# Mutating a nanobody against a bacterial STAS domain protein

The target is a bacterial STAS domain-containing protein: MNIQLRSSAKGYRLSLAGEIGYAQVNELYQVAQQIAENPKPTTIEWENLHAIHYAGVQVLMALGKSLQNHNLPLRYKEPAPDLYAQLERYGLWQAMIES

The starting nanobody, numbered sequentially like the target: QVQLVESGGGLVQAGGSLRLSCGASGTTLTPYKMGWYRQASGKQRELVASITIDGTTNYADSVKGRFTISRDNAKNTVYLQMNSLKPEDTAVYYCKATLISGLTLEHYWGQGTQVTVSS

Computed backbone of the complex, before any changes:
Amino acid sequence: MNIQLRSSAKGYRLSLAGEIGYAQVNELYQVAQQIAENPKPTTIEWENLHAIHYAGVQVLMALGKSLQNHNLPLRYKEPAPDLYAQLERYGLWQAMIES
Amino acid sequence: QVQLVESGGGLVQAGGSLRLSCGASGTTLTPYKMGWYRQASGKQRELVASITIDGTTNYADSVKGRFTISRDNAKNTVYLQMNSLKPEDTAVYYCKATLISGLTLEHYWGQGTQVTVSS
């Protein structure tokens, strides 16, 4: 599955894998809404994600803002090298650091 | 578990000064980029000041020359000295810690401290 959410008392793990193209963005948005409705510390696990549509990145940044509003920690685990290169090329990595 | 705790907020007259402190438990702050943010009632949280691990500072235009961010790694504490306070500085002030370790990115927030500036 491209998008998997796991929950425990300690927080969420949101696993992203494969490609999150335009067709998968709505599913990512629905998962982000689930987190926003019951906020917990959240870790994004994307080591197996190879590509993400710009709209998917915006969903992740909006999720970060939602967690910020509850003063909850957000962790991004290390992305795959090709995903990092994509994010860096378009300035999105720096935007996530500063968000 | 990283926990950030702000202190030093309160009520102050316009033109006055306050010093906010942010202490941490569960980690040392040395490798963290640190920042102070504020959120006035009904408004978006905004960056006020930040300081890198190397000591490079950045300030919002609205506070330049009046506010100073500093860090004391030996005391595991970050400060915001706020001088020449104005009523528009009234907000809840939040401490933020950001760690970049390799390509892992972590953000942590404190619970906030209220600053109220009366005319």
């Amino acid at each position: 599955m491209n998008i998997q959410l796991r929950s425990s008392a300690k927080g969420y793990r949101l696993s992203l894998a494969g490609e999150i193209g335009y067709a998968q963005v709505n599913e990512l948005y629905q998962v982000a809404q689930q987190i926003a409705e019951n906020p917990k510390p959240t870790t994004i696990e994307w080591e197996n994600l190879h590509a993400i549509h710009y709209a998917g990145v915006q969903v992740l940044m909006a999720l970060g803002k939602s967690l910020q509003n509850h003063n909850l920690p957000l962790r991004y685990k290390e992305p795959a090298p090709d995903l990092y290169a994509q994010l860096e090329r378009y300035g999105l990595w720096q935007a996530m650091i500063e968000s | 578990q990283v926990q950030l705790v702000e202190s030093g907020g309160g009520l102050v007259q316009a033109g006055g000064s306050l010093r906010l402190s942010c202490g941490a438990s569960g980690t040392t702050l040395t490798p963290y980029k640190m920042g102070w943010y504020r959120q006035a009632s009904g408004k978006q949280r905004e960056l006020v000041a930040s300081i890198t691990i190397d000591g490079t500072t950045n300030y919002a235009d609205s506070v330049k020359g009046r506010f100073t961010i500093s860090r004391d790694n030996a005391k595991n504490t970050v400060y915001l000295q706020m001088n020449s306070l104005k009523p528009e500085d009234t907000a809840v002030y939040y401490c933020k810690a950001t760690l970049i370790s390799g390509l892992t990115l972590e953000h942590y927030w404190g619970q906030g401290t209220q600053v109220t500036v009366s005319s």

All structures and binding outcomes here come from computational prediction, not measurement.

## Trial 1: Leu103 to Gln

Leu103, in the binder's CDR3, rests against the target's Glu78, Pro79 and Tyr84. Mutating it to Gln is predicted to weaken engagement sharply. The variant has no reliable docked position, perhaps because a polar amide suits the proline and tyrosine rings poorly.

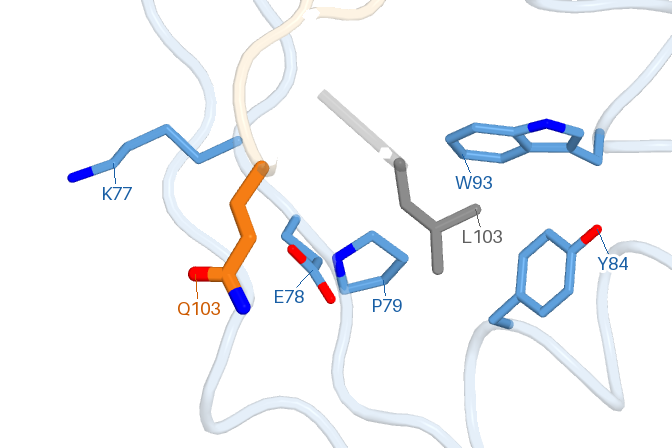
Leu103 (gray) to Gln (orange), overlaid on the earlier pose, with target residues including Glu78, Pro79 and Tyr84 in blue. Each close-up shows one of several predicted models, with close polar atoms joined by dashes; a bond that most other predictions lack is treated as absent in the text.

## Trial 2: Thr104 to Ile

CDR3 residue Thr104 only grazes the target from Arg75 to Glu78. When Ile is introduced, predicted binding weakens. Ile104 lies against the target's Glu78, but a hydrocarbon probably gains little on this highly charged stretch.

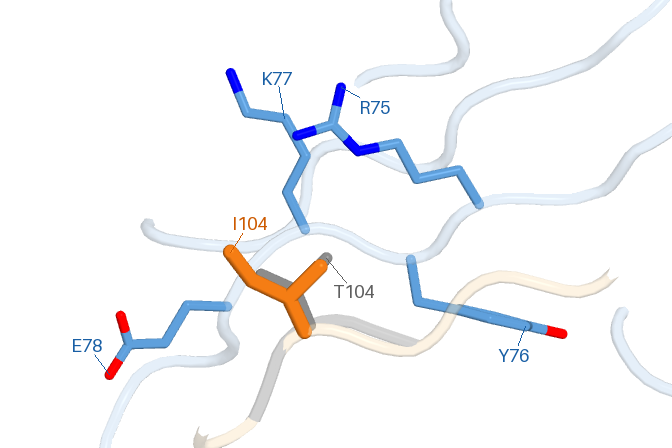
Thr104 to Ile, beside target residues Arg75 to Glu78.

## Trial 3: Lys96 to Gly

Lys96, at the base of CDR3, hydrogen-bonds to the backbone of the target's Ser99. The Gly variant is predicted to bind more tightly and becomes the baseline.

Gly96 makes no lasting contact. The binder also loses the hydrogen bond from Gln44 to target Lys65 and the packing of His107 against target Ile97. These losses do not explain the gain, although removing a long side chain may let CDR3 settle differently.

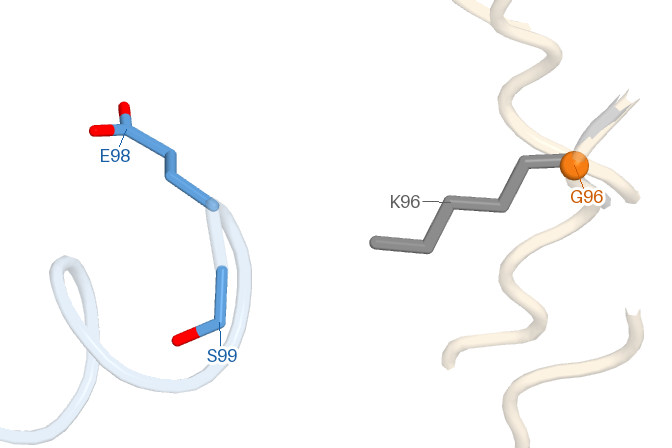
Lys96 to Gly, near the target's Glu98 and Ser99.

## Trial 4: Thr104 to Met

Binder Thr104, still only brushing the target's Arg75 to Glu78, now becomes Met. Modelled engagement falls steeply, and no dependable complex emerges. As with Ile, a larger nonpolar side chain seems ill matched to these charged neighbours.

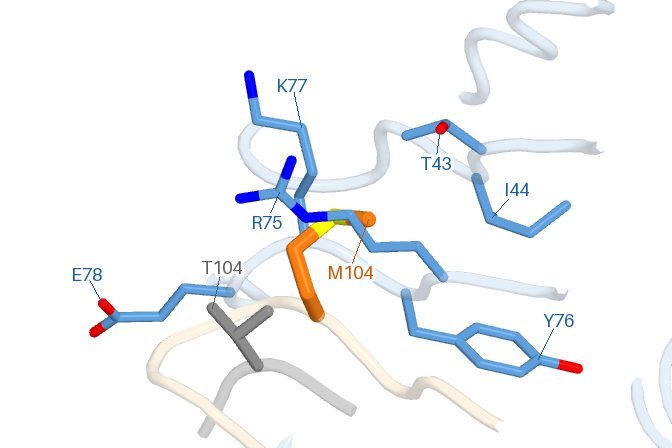
Thr104 to Met, overlaid on the earlier pose, near the target's Thr43, Ile44 and Arg75 to Glu78.

## Trial 5: Ile100 to Tyr and Leu103 to Ile

In CDR3, Ile100 touches the target's Ile97, while Leu103 now meets Trp93 as well as Glu78, Pro79 and Tyr84. With both mutations, predicted binding is greatly weakened and the docking becomes uncertain. Tyrosine's bulk or isoleucine's branch near the backbone could spoil the fit, but their effects cannot be separated.

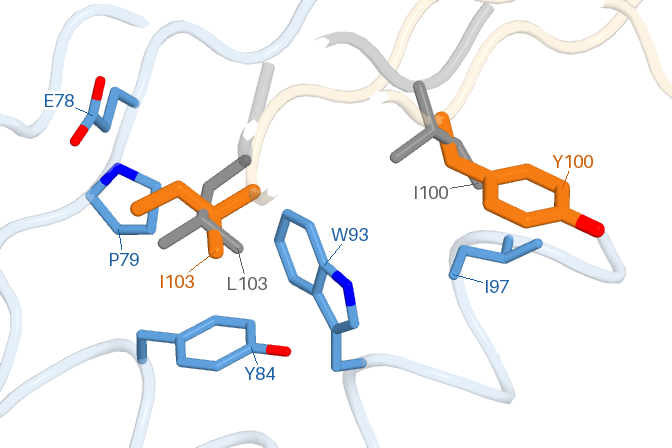
Ile100 to Tyr and Leu103 to Ile, with the target's Glu78, Pro79, Tyr84, Trp93 and Ile97.

## Trial 6: Ile100 to Pro and Tyr108 to Phe

Binder Ile100 contacts target Ile97, and Tyr108, at the end of CDR3, leans on target Pro73. The double mutant is predicted to bind far more loosely and cannot be placed reliably. Proline restricts the backbone, whereas Phe removes only a hydroxyl. The former is the more drastic change, but neither is tested alone.

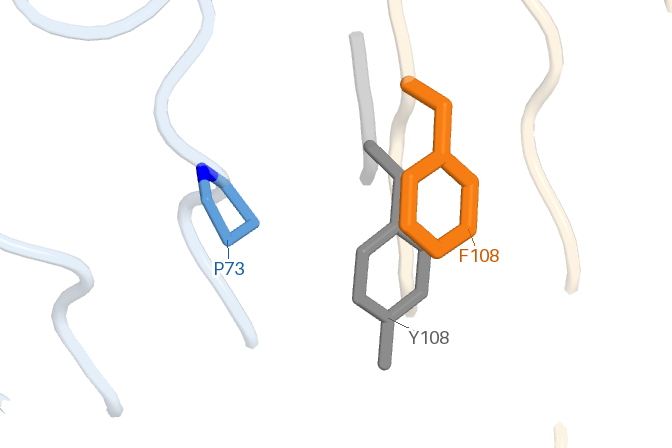
Tyr108 to Phe, beside the target's Pro73.

## Trial 7: Thr104 to Lys and Tyr108 to Leu

Binder Thr104 skims the target's Arg75 to Glu78, and Tyr108 covers its Pro73. The variant's predicted engagement drops markedly, leaving no trustworthy binding geometry. Lys may be repelled by the target's Arg75 and Lys77, and Leu gives up a ring that can lie flat against proline. Either could contribute.

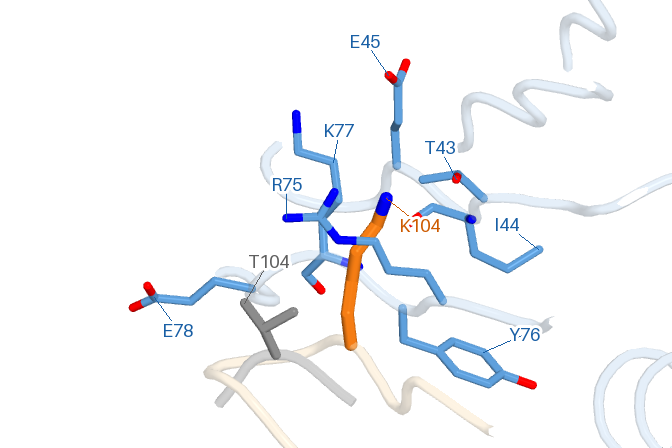
Thr104 to Lys, overlaid on the earlier pose, near the target's Thr43 to Glu45 and Arg75 to Glu78.

## Trial 8: Thr98 to Val and Thr104 to Asp

Both CDR3 threonines make only glancing contact, Thr98 with target Ile97 and Thr104 with target Arg75 to Glu78. When the pair is introduced, predicted binding improves, and both mutations enter the baseline.

Val98 remains marginal to the interface, while Asp104 forms a salt bridge with the target's strand residue Arg75. Charge pairing is a plausible explanation, though Val98 may also help.

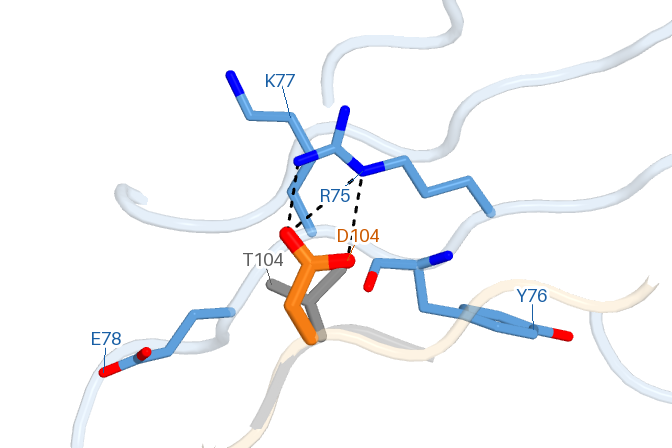
Thr104 to Asp, beside target residues Arg75 to Glu78.

## Trial 9: Gly102 to Arg

Gly102 in CDR3 has no persistent contact with the target. The Arg variant is expected to bind much less tightly than the baseline.

Arg102 does form a salt bridge with target Glu78, and Asp104 gains contact with target Lys77, but Leu103 loses target Pro79. The loop may need glycine's flexibility to seat Leu103, and an exposed salt bridge may be poor compensation.

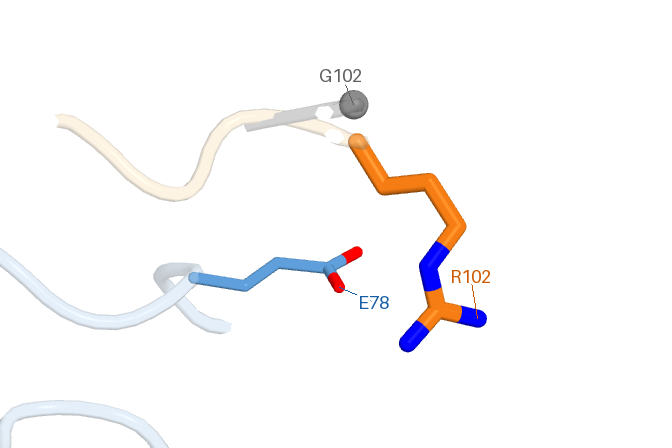
Gly102 to Arg, with the target's Glu78.

## Trial 10: Asp104 to Ala and Glu106 to Gln

Both acidic CDR3 residues meet the target's Arg75, Asp104 through a salt bridge and Glu106 through packing. Predicted engagement fades greatly in the double mutant. Gln106 keeps the packing, but Ala104 scarcely reaches target Tyr76 to Glu78, and the salt bridge is gone. Removing both negative charges beside Arg75 is the likely cost.

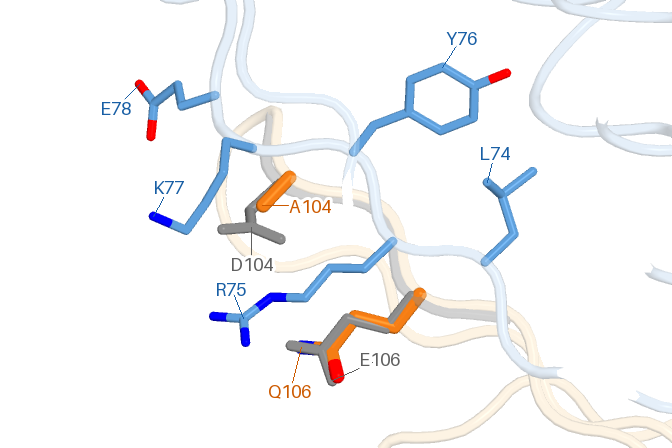
Asp104 to Ala and Glu106 to Gln, along target residues Leu74 to Glu78.

## Trial 11: Leu105 to Trp

Leu105 in CDR3 makes a backbone-to-backbone hydrogen bond with the target's Tyr76, and nestles among Tyr76, Trp93 and Ile97. When Trp replaces it, computed binding is much weaker. Trp105 retains these contacts and adds target Met96, so the contacts alone do not explain the drop. The large ring may crowd a site better sized for leucine.

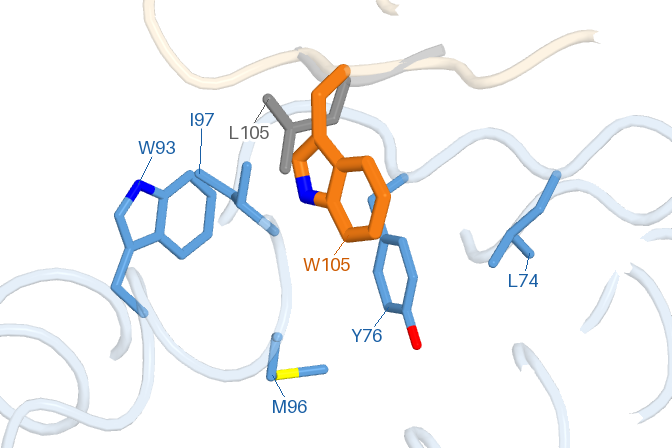
Leu105 to Trp, among the target's Leu74, Tyr76, Trp93, Met96 and Ile97.

## Trial 12: His107 to Asp

The backbone of CDR3 residue His107 hydrogen-bonds to that of the target's Leu74. The Asp variant is predicted to bind far more loosely, with no settled position on the target. Asp could in principle make the same bond, but it favors strands less and may bring an unpaired charge close to the target's Met96 and Ile97.

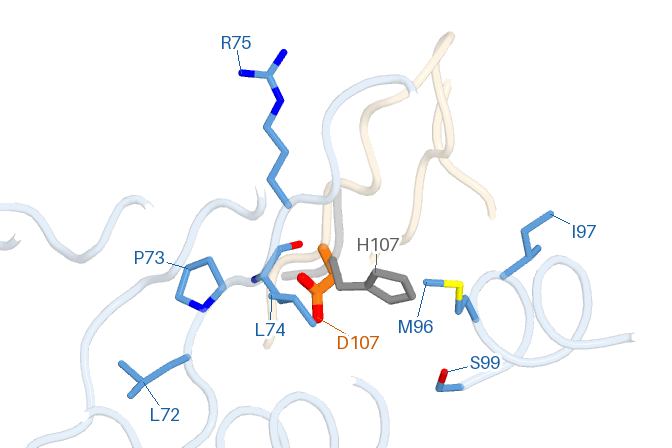
His107 to Asp, overlaid on the earlier pose, near target residues including Leu74, Met96 and Ile97.

## Trial 13: Leu103 to Phe

Binder Leu103 sits against the target's Glu78, Pro79, Tyr84 and Trp93. With Phe here, predicted engagement declines sharply.

Phe103 keeps Glu78 and Tyr84 but loses Pro79 and Trp93. Neighbouring Asp104 gains contact with target Lys77 and a hydrogen bond to the Glu78 backbone, apparently without making up the loss. Given the Gln result too, this site seems to need leucine's shape as well as its nonpolar character.

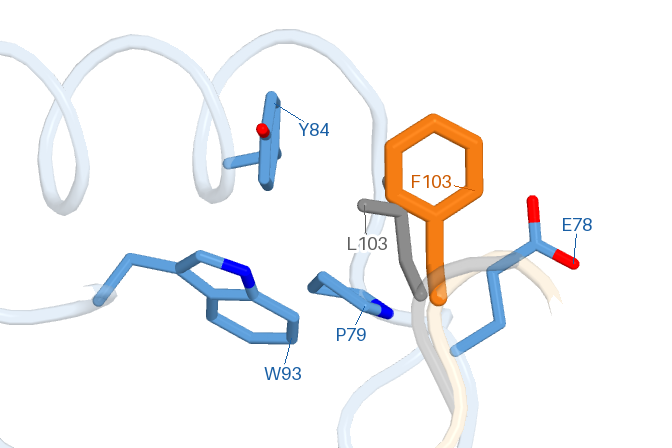
Leu103 to Phe, with the target's Glu78, Pro79, Tyr84 and Trp93.

## Trial 14: Thr30 to Val

Thr30, in the binder's CDR1, makes no sustained contact with the target. When Val is introduced, modelled binding improves, and this variant becomes the baseline.

Val30 also stays off the target, but binder Tyr32 now rests on target Ile97, and binder Lys33 forms a salt bridge with target Glu98. Exchanging a hydroxyl for a methyl may reposition CDR1 toward this helix.

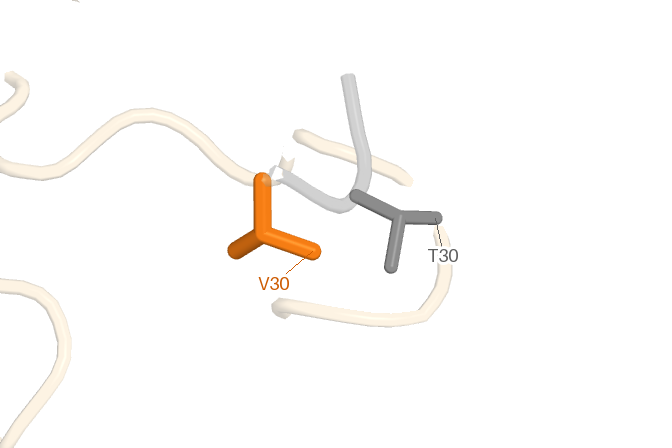
Thr30 to Val, with no target residue close enough to be drawn.

## Trial 15: Lys33 to Thr and Asp104 to Ile

Binder Lys33 holds the target's Glu98 by a salt bridge and a hydrogen bond to its backbone, while Asp104 pairs with target Arg75. The double mutant is predicted to be a much looser binder, and its placement is unreliable. Neither replacement can form a salt bridge, which probably matters, though the share of each is unknown.

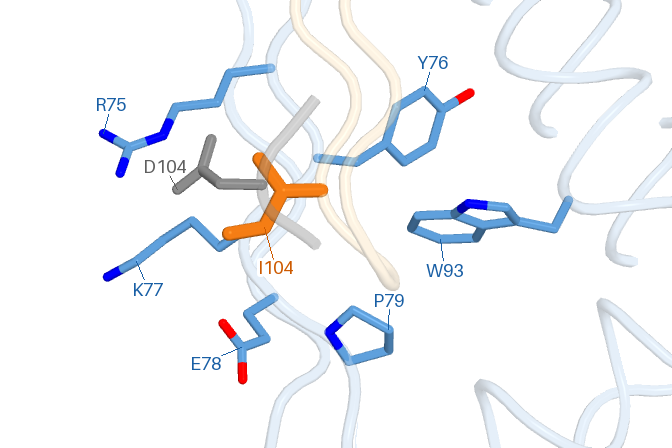
Asp104 to Ile, overlaid on the earlier pose, near the target's Arg75 to Pro79 and Trp93.

## Trial 16: Tyr32 to Ala

Tyr32 in CDR1 lies against the target's Ile97. The Ala variant's predicted engagement remains about steady, and the baseline keeps Tyr.

Ala32 makes no stable contact. Elsewhere in the binder, Glu106 gains a salt bridge with target Arg75, and Leu105 loses target Trp93. The tyrosine contact appears dispensable, or else these shifts offset its loss.

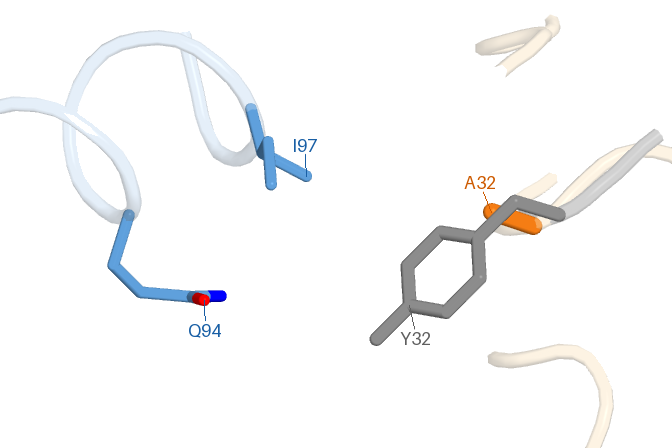
Tyr32 to Ala, near the target's Gln94 and Ile97.

## Trial 17: Leu103 to Ile and Leu105 to Ile

Binder Leu103 contacts the target's Glu78, Pro79, Tyr84 and Trp93. Leu105 bonds to the target's Tyr76 backbone and touches Tyr76, Trp93, Met96 and Ile97. When both become Ile, predicted binding weakens greatly and no convincing complex forms. Size and hydrophobicity are essentially unchanged, suggesting that the position of the side-chain branch matters at one or both sites.

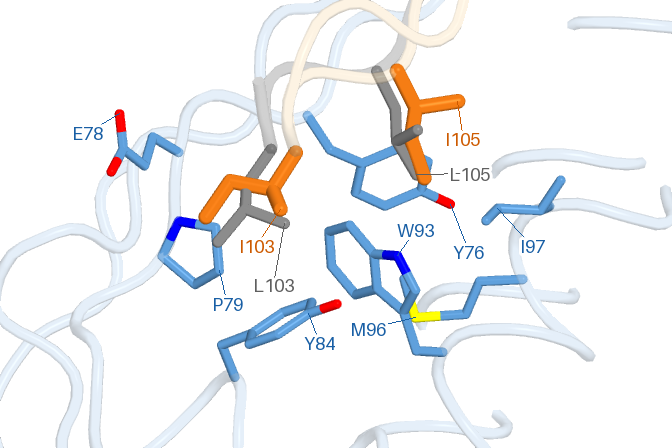
Leu103 to Ile and Leu105 to Ile, with target residues including Tyr76, Pro79, Tyr84 and Trp93.

## Trial 18: Leu103 to Lys and Leu105 to Pro

The same binder leucines flank the target's Trp93, with Leu105 also bonded to the backbone of Tyr76. This variant is expected to bind far more loosely, and its docking is unresolved. Lys brings charge to a largely nonpolar patch, and Pro lacks the amide hydrogen used in strand pairing. Either could be enough.

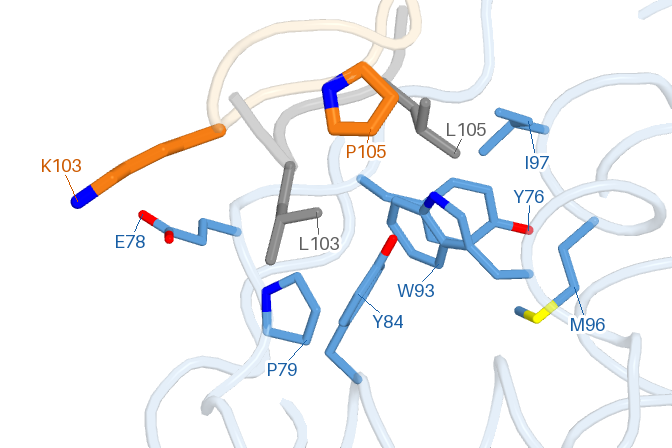
Leu103 to Lys and Leu105 to Pro, with target residues including Tyr76, Glu78, Tyr84 and Trp93.

## Trial 19: Tyr32 to Phe

Binder Tyr32, in contact with target Ile97, loses only its hydroxyl in this mutation. Predicted engagement weakens. Phe32 no longer holds the target, and the salt bridge from binder Lys33 to target Glu98 disappears. Since Ala is tolerated, the hydroxyl cannot be essential; the Phe ring may instead settle in a way that displaces Lys33.

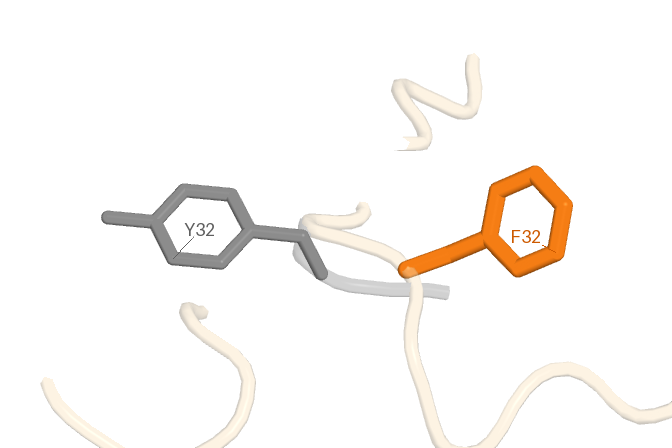
Tyr32 to Phe, with the old binder overlaid on the new pose and no target residue close enough to be drawn.

## What the target wants from a binder

The best design is the baseline from trial 14, carrying Thr30 to Val, Lys96 to Gly, Thr98 to Val and Thr104 to Asp. It is predicted to bind far better than the starting nanobody, with a confidently modelled interface.

Its sequence is: QVQLVESGGGLVQAGGSLRLSCGASGTTLVPYKMGWYRQASGKQRELVASITIDGTTNYADSVKGRFTISRDNAKNTVYLQMNSLKPEDTAVYYCGAVLISGLDLEHYWGQGTQVTVSS

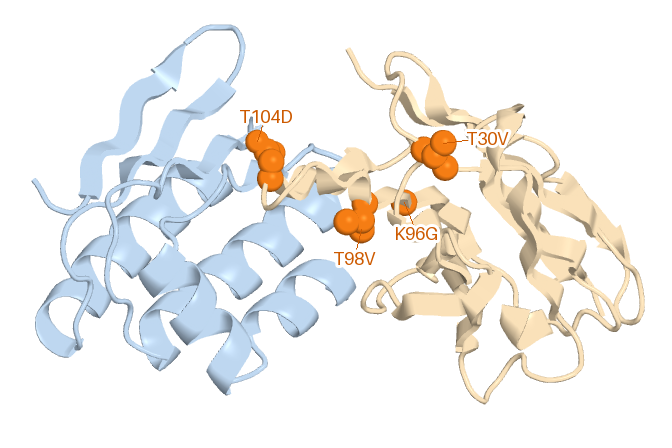
The final complex, with the target in pale blue, the binder in pale orange and the side chains that differ from the start as orange spheres.

The predictions favor a CDR3 that runs along the target's Leu74 to Tyr76 strand, held by backbone hydrogen bonds from Leu105 and His107. They favor leucine at binder positions 103 and 105, fitted against the target's Tyr76, Pro79, Tyr84, Trp93, Met96 and Ile97. Acidic side chains at 104 and 106 suit target Arg75, and Lys33 complements target Glu98.

Around this core, binder Ile100 meets target Ile97 and Tyr108 meets target Pro73. Framework residues Arg45, Tyr94 and Trp109, never mutated here, engage the target around Gln68 and Asn71. Without touching the target steadily, Gly96, Gly102 and Val30 are also favored, possibly for how they shape the binder's loops.

The predictions disfavor polar, aromatic or differently branched replacements for the leucine pair, large nonpolar residues at 104, Asp at 107 and Phe at 32. They also caution against adding a contact at the expense of the existing fit, since both Arg102 and Trp105 reach more of the target yet are predicted to bind much more weakly.